# Substitutions in a minibinder for an archaeal Sm-like protein

The starting design is a 72-residue minibinder that sets a short strand and two helices against its target, the putative snRNP Sm-like protein of Methanothermobacter thermautotrophicus. All structures and outcomes here come from computation, not measurement.

Target sequence: MIDVSSQRVNVQRPLDALGNSLNSPVIIKLKGDREFRGVLKSFDLHMNLVLNDAEELEDGEVTRRLGTVLIRGDNIVYISP

Starting design: SNGDDVWVINEKMTVRDLRRALAILRDMIETLERANAEGPSDMIRALIKIDKELFAKFERLLEAAKASGQNQ

A model of the two together, with the target as the first chain:
């Protein structure tokens, strides 16, 4: 029987792009020139994120060590592996 | 940076903070479960497992905070 879903040439899902960064450090830039880095532990289709070992940065320098953070996706400007 | 878009998750969170974090985690789980139902994926299942484990942890923290009177 034919499984039409198995070899989809579909829209590159945001989940697939972020999946390559799971359990790896990422840099998150939010609106308002706020910047964080941490280990990516979870995300969803709306780019809500869970980071471990998160740190906040100002002008490229770590200013706060935050630990585990939850970030709402609607203010994310970019995510960089 | 405790604005409306970043929550620092630790054992000292207030009841109010924990409710916000749990609501976000619930939404993440629901979104991922819907995506997995439409196209099953081992990666999506793994994300759901991680989020459910974290959800259960923060439910326990919420109950502890409510019992200790940290209702802020």
């Amino acid at each position: 029987m034919i499984d039409v879903s198995s070899q989809r040439v579909n829209v590159q899902r945001p989940l697939d792009a972020l999946g390559n960064s799971l359990n790896s450090p990422v840099i998150i830039k939010l609106k308002g020139d706020r910047e964080f880095r941490g280990v990516l532990k979870s995300f969803d289709l709306h780019m809500n994120l869970v980071l471990n070992d998160a740190e906040e940065l100002e002008d490229g320098e770590v200013t706060r060590r935050l630990g585990t953070v939850l970030i709402r996706g609607d203010n994310i400007v970019y995510i960089s592996p | 940076s405790n604005g409306d878009d970043v929550w620092v998750i630790n054992e000292k969170m207030t009841v109010r903070d924990l409710r916000r974090a749990l609501a976000i985690l619930r939404d993440m789980i629901e979104t991922l479960e819907r995506a997995n139902a439409e196209g099953p994926s081992d990666m999506i299942r793994a994300l759901i497992k991680i989020d459910k484990e974290l959800f259960a942890k923060f439910e326990r923290l919420l109950e502890a905070a409510k019992a200790s009177g940290q209702n802020q």

Binder Asp5, Trp7 and Ile9 form backbone hydrogen bonds with target Arg72, Leu70 and Thr68, respectively. The binder's first helix rests Ile24, Met28, Thr31 and Leu32 on the target. From its second helix, Met43 and Leu47 meet target Leu22 and Phe43.

Each candidate is compared with its parent, the best design so far, beginning with the starting design.

## Asparagine 2 to leucine, alanine 35 to leucine, glutamate 53 to aspartate

Binder Ala35, in the first helix, grazes target Leu45, while loop Asn2 and second-helix Glu53 have no steady contacts. Is this candidate predicted to bind more strongly or more weakly than the parent?

Result: Neither; predicted binding is about equal, and the parent stays. Leu2 meets target Phe36 and Leu66, and Leu35 meets target Leu45, but some packing elsewhere is lost, perhaps offsetting the gain.

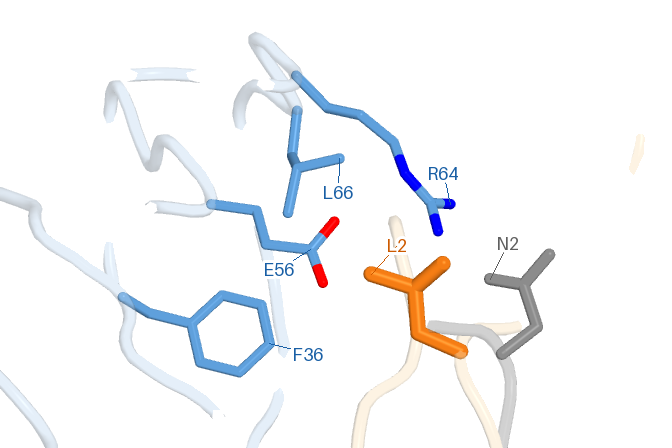
Asparagine 2 (gray) to leucine (orange), with target Phe36, Glu56, Arg64 and Leu66 in blue. The close-ups each come from a single predicted structure, whose polar contacts are dashed; the text follows the consensus of the predictions, so the two can differ.

## Glutamate 11 to proline

Binder Glu11 lies in a loop without a lasting target contact. Does proline weaken predicted binding?

Result: No, predicted binding is essentially unchanged, and proline is not kept. It also lacks a target partner, which may explain the tolerance.

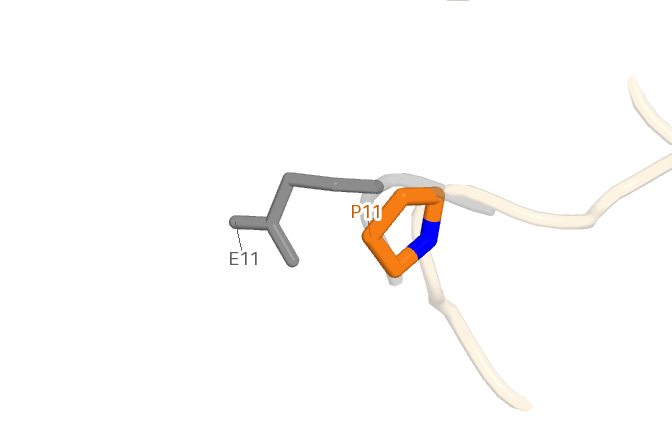
Glutamate 11 to proline, with no target residue near enough to draw.

## Serine 1 to glutamate, aspartate 5 to histidine, leucine 47 to aspartate

In the binder's opening loop, Ser1 brushes target Arg64, while Asp5 forms a salt bridge with target Arg34 and hydrogen bonds with Arg72 and Asn75. Binder Leu47 rests on target Leu22, Ser42 and Phe43. Would you expect these substitutions to loosen the binder's hold?

Result: Yes, the predicted hold loosens greatly, with no reliable placement, and the parent stays. Putting a charge into Leu47's largely nonpolar site is a plausible cause, although no substitution is isolated.

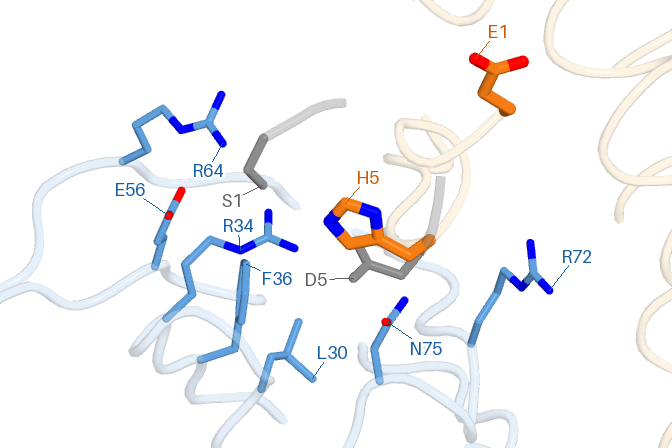
Aspartate 5 to histidine and serine 1 to glutamate, with target Arg34, Arg64, Arg72 and Asn75.

## Glycine 39 to glutamate

Binder Gly39, in the loop between the helices, makes no steady target contact. Which better describes the glutamate candidate's predicted binding: stronger or weaker?

Result: Neither; it is modelled as comparable, and the parent stays. Glu39 also finds no partner, so its charge probably matters little.

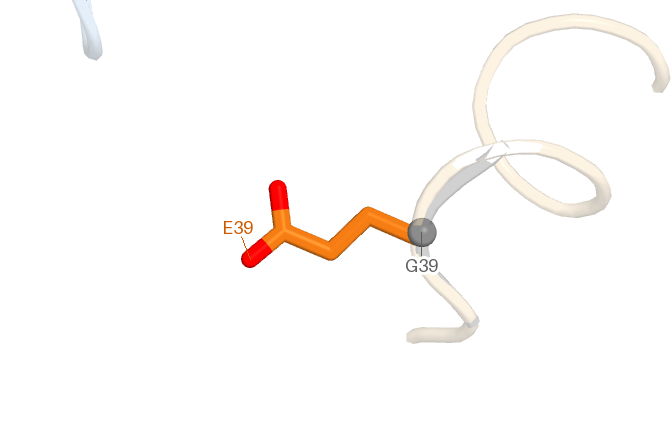
Glycine 39 to glutamate, with no target residue in drawing range.

## Leucine 47 to phenylalanine

Binder Leu47 sits against target Leu22, Ser42 and Phe43. Does phenylalanine make this a weaker predicted binder?

Result: Yes, far weaker by prediction, and it is dropped. No dependable bound arrangement emerges. Nonpolar character alone seems insufficient here: the rigid ring may not fit where branched leucine does.

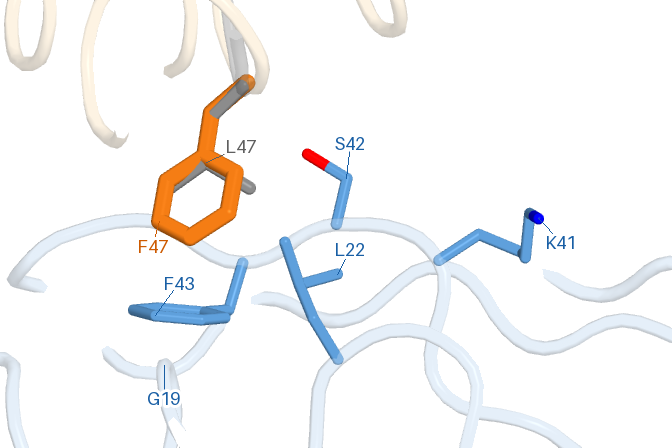
Leucine 47 to phenylalanine, beside target Leu22, Ser42 and Phe43.

## Tryptophan 7 to leucine, leucine 32 to tyrosine, aspartate 51 to tyrosine

On the binder's strand, Trp7 lies against target Leu70 and Arg72. In its helices, Leu32 touches target Asp44, and Asp51 hydrogen-bonds to target Ser42. Would you expect the hold to loosen?

Result: Yes, the modelled hold is much looser, and the parent stays. The binder's position becomes uncertain. Losing the aromatic ring or accommodating either bulky tyrosine could be responsible.

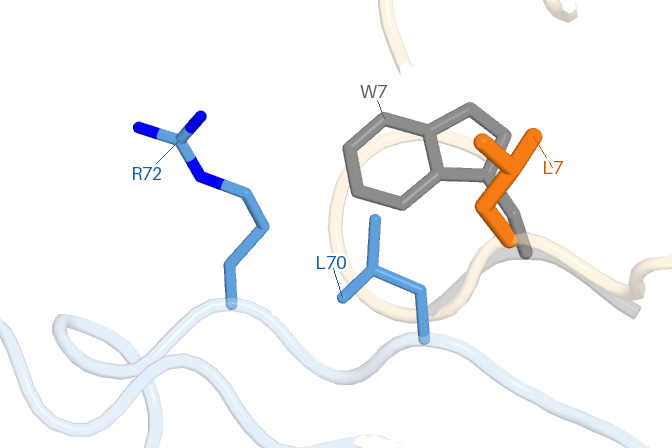
Tryptophan 7 to leucine, with target Leu70 and Arg72.

## Asparagine 2 to proline, asparagine 36 to aspartate, leucine 47 to alanine

Binder Asn2 and first-helix Asn36 lack steady contacts, whereas Leu47 covers target Leu22, Ser42 and Phe43. Is this a stronger or a weaker predicted binder?

Result: A much weaker predicted binder, so it is discarded. Pro2 and Asp36 gain no contacts. Ala47 makes a backbone hydrogen bond to target Ser42 but loses leucine's packing. Alanine is probably too small, though the other substitutions may contribute.

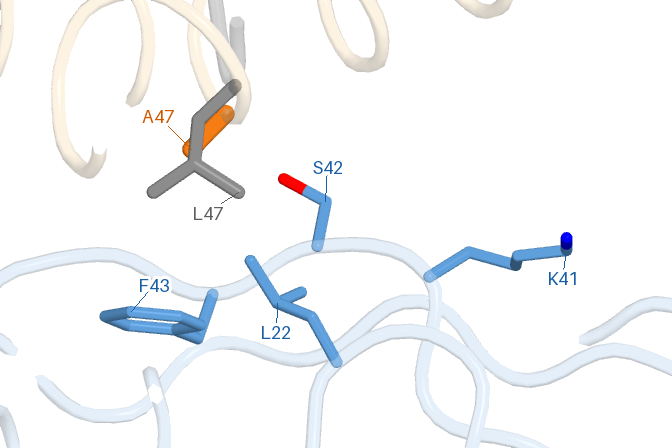
Leucine 47 to alanine, with target Leu22, Lys41, Ser42 and Phe43.

## Alanine 56 to glycine

Binder Ala56, in the second helix, has no regular target partner. Does glycine weaken modelled binding?

Result: No, modelled binding is about the same, and the parent stays. Gly56 also lacks contacts. Glycine tends to destabilize helices, but no clear cost appears at this interface.

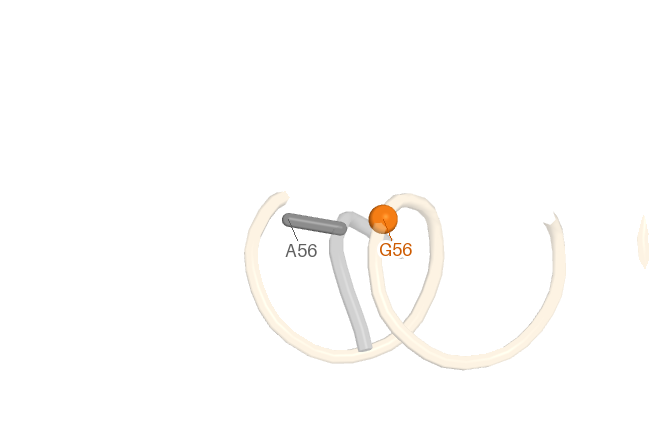
Alanine 56 to glycine, with no target residue close enough to show.

## Isoleucine 24 to asparagine

Binder Ile24, in the first helix, leans on target Leu70 and Arg72. Would you expect asparagine to loosen the hold?

Result: No, the predicted hold is much the same, and the parent stays. Asn24 only skims target Asn48, Leu70 and Arg72, suggesting that close nonpolar packing here is not essential.

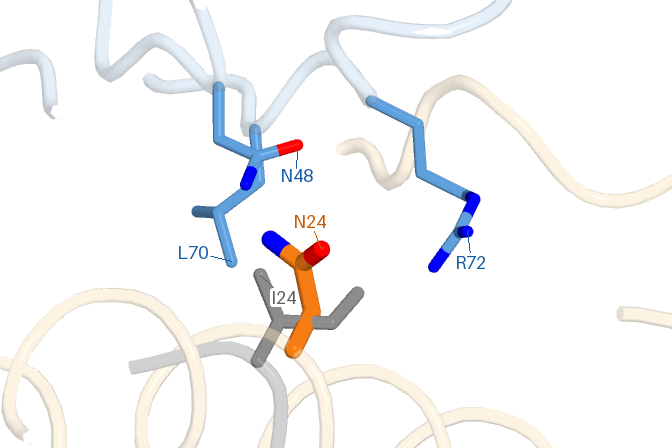
Isoleucine 24 to asparagine, with target Asn48, Leu70 and Arg72.

## Isoleucine 24 to glycine

Glycine replaces the same binder side chain over target Leu70 and Arg72. Is predicted binding stronger or weaker than the parent's?

Result: Far weaker by prediction, and glycine is dropped. The complex cannot be modelled with confidence. Unlike asparagine, glycine leaves no side chain to occupy the space, and it may also unsettle the helix.

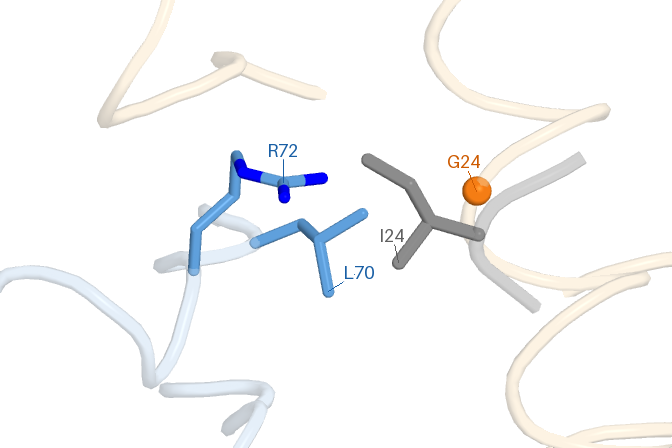
Isoleucine 24 to glycine, with target Leu70 and Arg72.

## Asparagine 2 to leucine, leucine 22 to isoleucine, isoleucine 24 to leucine

Binder Asn2 and first-helix Leu22 have no steady contacts, while Ile24 touches target Leu70 and Arg72. Do these substitutions make a weaker predicted binder?

Result: No, a stronger predicted binder, which becomes the parent with all three substitutions. Leu24 keeps both contacts and adds target Asn48, Leu2 grazes target Arg34, and Ile22 has no steady partner. Leucine's shape may suit position 24 better, but its share of the gain is not isolated.

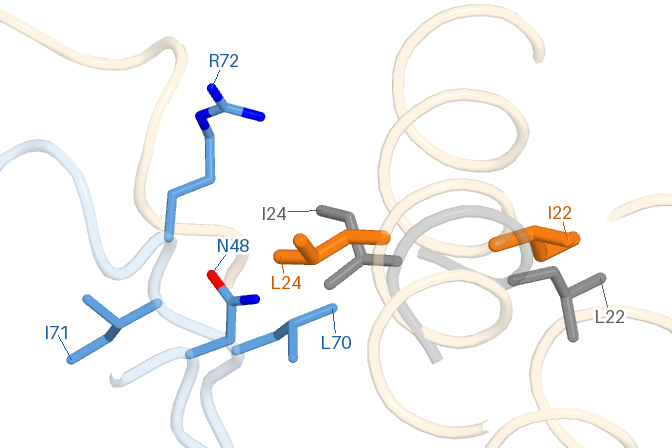
Isoleucine 24 to leucine and leucine 22 to isoleucine, with target Asn48, Leu70, Ile71 and Arg72.

## Tryptophan 7 to glutamate, isoleucine 9 to serine, leucine 24 to glycine

Binder Trp7 and Leu24 both rest on target Leu70 and Arg72, with Leu24 also reaching target Asn48. Binder Ile9, just past the strand, pairs with target Thr68. Would you expect a looser hold?

Result: Yes, the predicted hold is far looser, and the parent stays. No trustworthy placement emerges. Glycine 24 was already damaging alone, and the polar replacements may remove further packing.

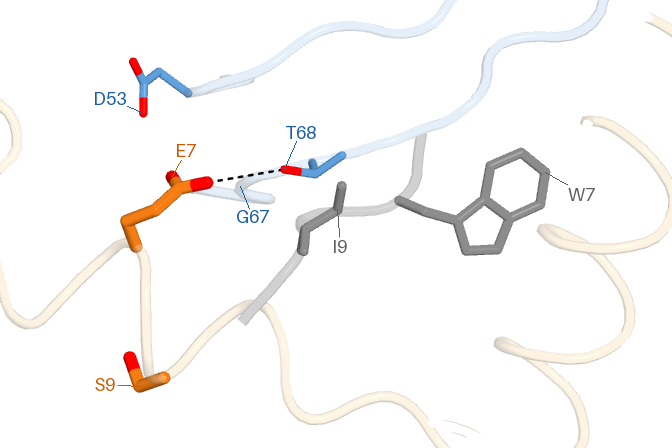
Tryptophan 7 to glutamate and isoleucine 9 to serine, with the parent overlaid on the new pose near target Asp53, Gly67 and Thr68.

## Leucine 2 to glutamine, leucine 24 to glutamine, leucine 32 to tyrosine

Binder Leu2 brushes target Arg34, Leu24 contacts target Asn48, Leu70 and Arg72, and Leu32 meets target Asp44. Which describes this candidate's predicted binding: stronger or weaker?

Result: Much weaker by prediction, so it is discarded. Gln2 has no steady contact. Gln24 touches target Leu70 and hydrogen-bonds to Arg72. Tyr32 bonds to the backbone of target Phe43 and Asp44, lying against both and Leu45. These contacts do not readily explain the drop, though binder Trp7 and Leu25 lose packing on target Arg72 and Leu70, respectively.

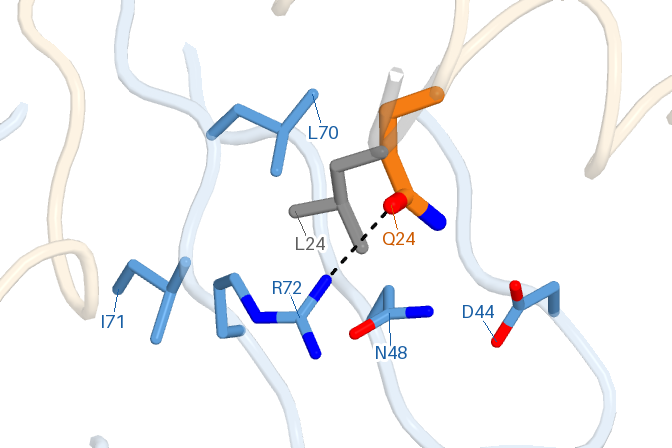
Leucine 24 to glutamine, with target Asn48, Leu70 and Arg72.

## Aspartate 5 to valine, methionine 43 to leucine, isoleucine 50 to tyrosine

Binder Asp5 engages target Arg34, Arg72 and Asn75. In the second helix, Met43 covers target Leu22 and Phe43, and Ile50 skims target Lys41 and Ser42. Do these substitutions weaken predicted binding?

Result: No, predicted binding is roughly unchanged, and the parent stays. Val5 loses the salt bridge but keeps the backbone bond to target Arg72. Leu43 makes only glancing contacts, while Tyr50 settles against target Lys41, Ser42 and Val50. Gains and losses may cancel.

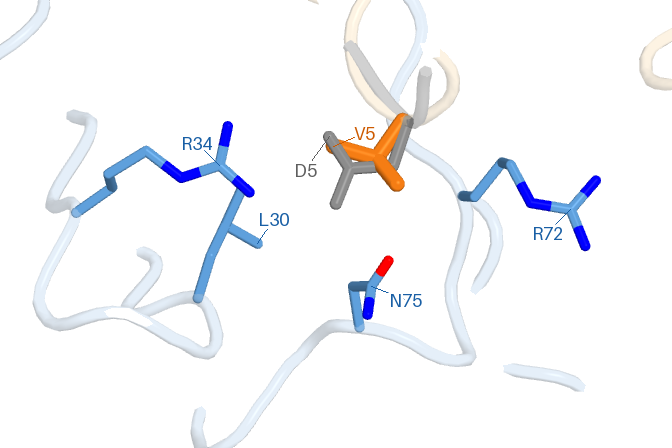
Aspartate 5 to valine, with target Leu30, Arg34, Arg72 and Asn75.

## Tryptophan 7 to phenylalanine

Binder Trp7 pairs its backbone with target Leu70 and lies against Leu70 and Arg72. Would you expect phenylalanine to loosen the hold?

Result: No, the predicted hold tightens, and this candidate becomes the parent. Phe7 keeps the same contacts, and binder Leu2 now reaches target Arg64. The smaller ring may fit more comfortably, although the contacts do not establish why.

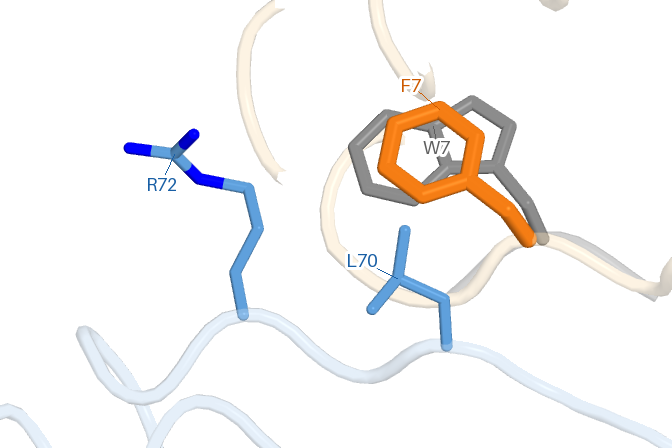
Tryptophan 7 to phenylalanine, with target Leu70 and Arg72.

## Isoleucine 9 to alanine

In this parent, binder Ile9 shares a backbone hydrogen bond with target Thr68 and touches Thr68 and Val69. Is the alanine candidate a stronger or a weaker predicted binder?

Result: A stronger predicted binder, and alanine is kept. Ala9 retains its bond and packing with target Thr68 but leaves Val69. Binder Leu47 and Ile50 gain contacts with target Ser42, and Leu54 with target Thr68. The smaller side chain may let the second helix settle closer.

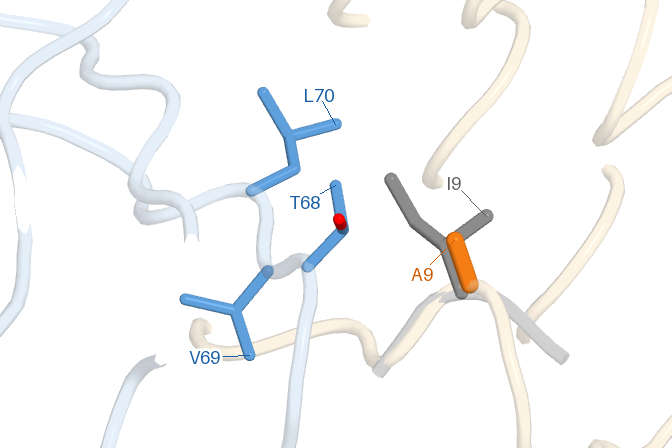
Isoleucine 9 to alanine, with target Thr68, Val69 and Leu70.

## The final design and what the target wants

The best design overall is: SLGDDVFVANEKMTVRDLRRAIALLRDMIETLERANAEGPSDMIRALIKIDKELFAKFERLLEAAKASGQNQ

It carries asparagine 2 to leucine, tryptophan 7 to phenylalanine, isoleucine 9 to alanine, leucine 22 to isoleucine and isoleucine 24 to leucine. It is predicted to bind far better than the starting design, with a confidently modelled interface.

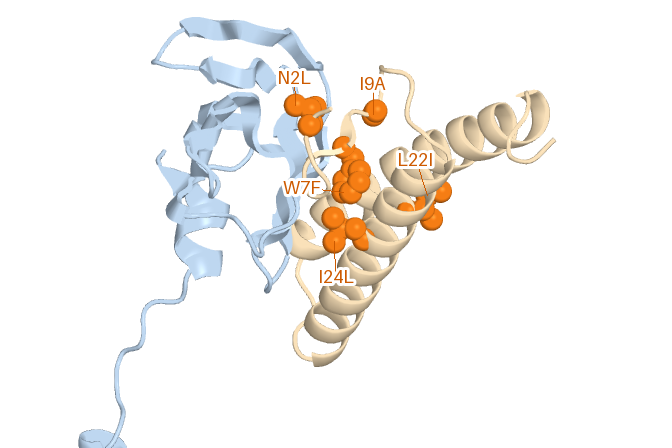
The final complex, with the target pale blue, the binder pale orange and the substituted side chains as orange spheres.

The predictions favor a binder whose backbone pairs with target Arg72, Leu70 and Thr68 through positions 5, 7 and 9. Along that stretch, they prefer phenylalanine to tryptophan at 7 and alanine to isoleucine at 9. Binder Val6 and Val8 supply nonpolar packing but are never varied.

On the helices, they favor leucine at 47, against target Leu22, Ser42 and Phe43; every candidate replacing it fares far worse. Position 24, over target Leu70 and Arg72, appears to need a side chain: leucine features in the best design, and asparagine can stand in for isoleucine. Away from the interface, the substitutions at binder positions 11, 39 and 56 make little difference.

The predictions argue most directly against glycine at 24 and phenylalanine at 47. Aspartate or alanine at 47, leucine or glutamate at 7, glutamine at 24 and tyrosine at 32 are also suspect, though seen only in combinations. Overall, the predictions seem to reward side chains that fit more than added bulk or extra hydrogen bonds.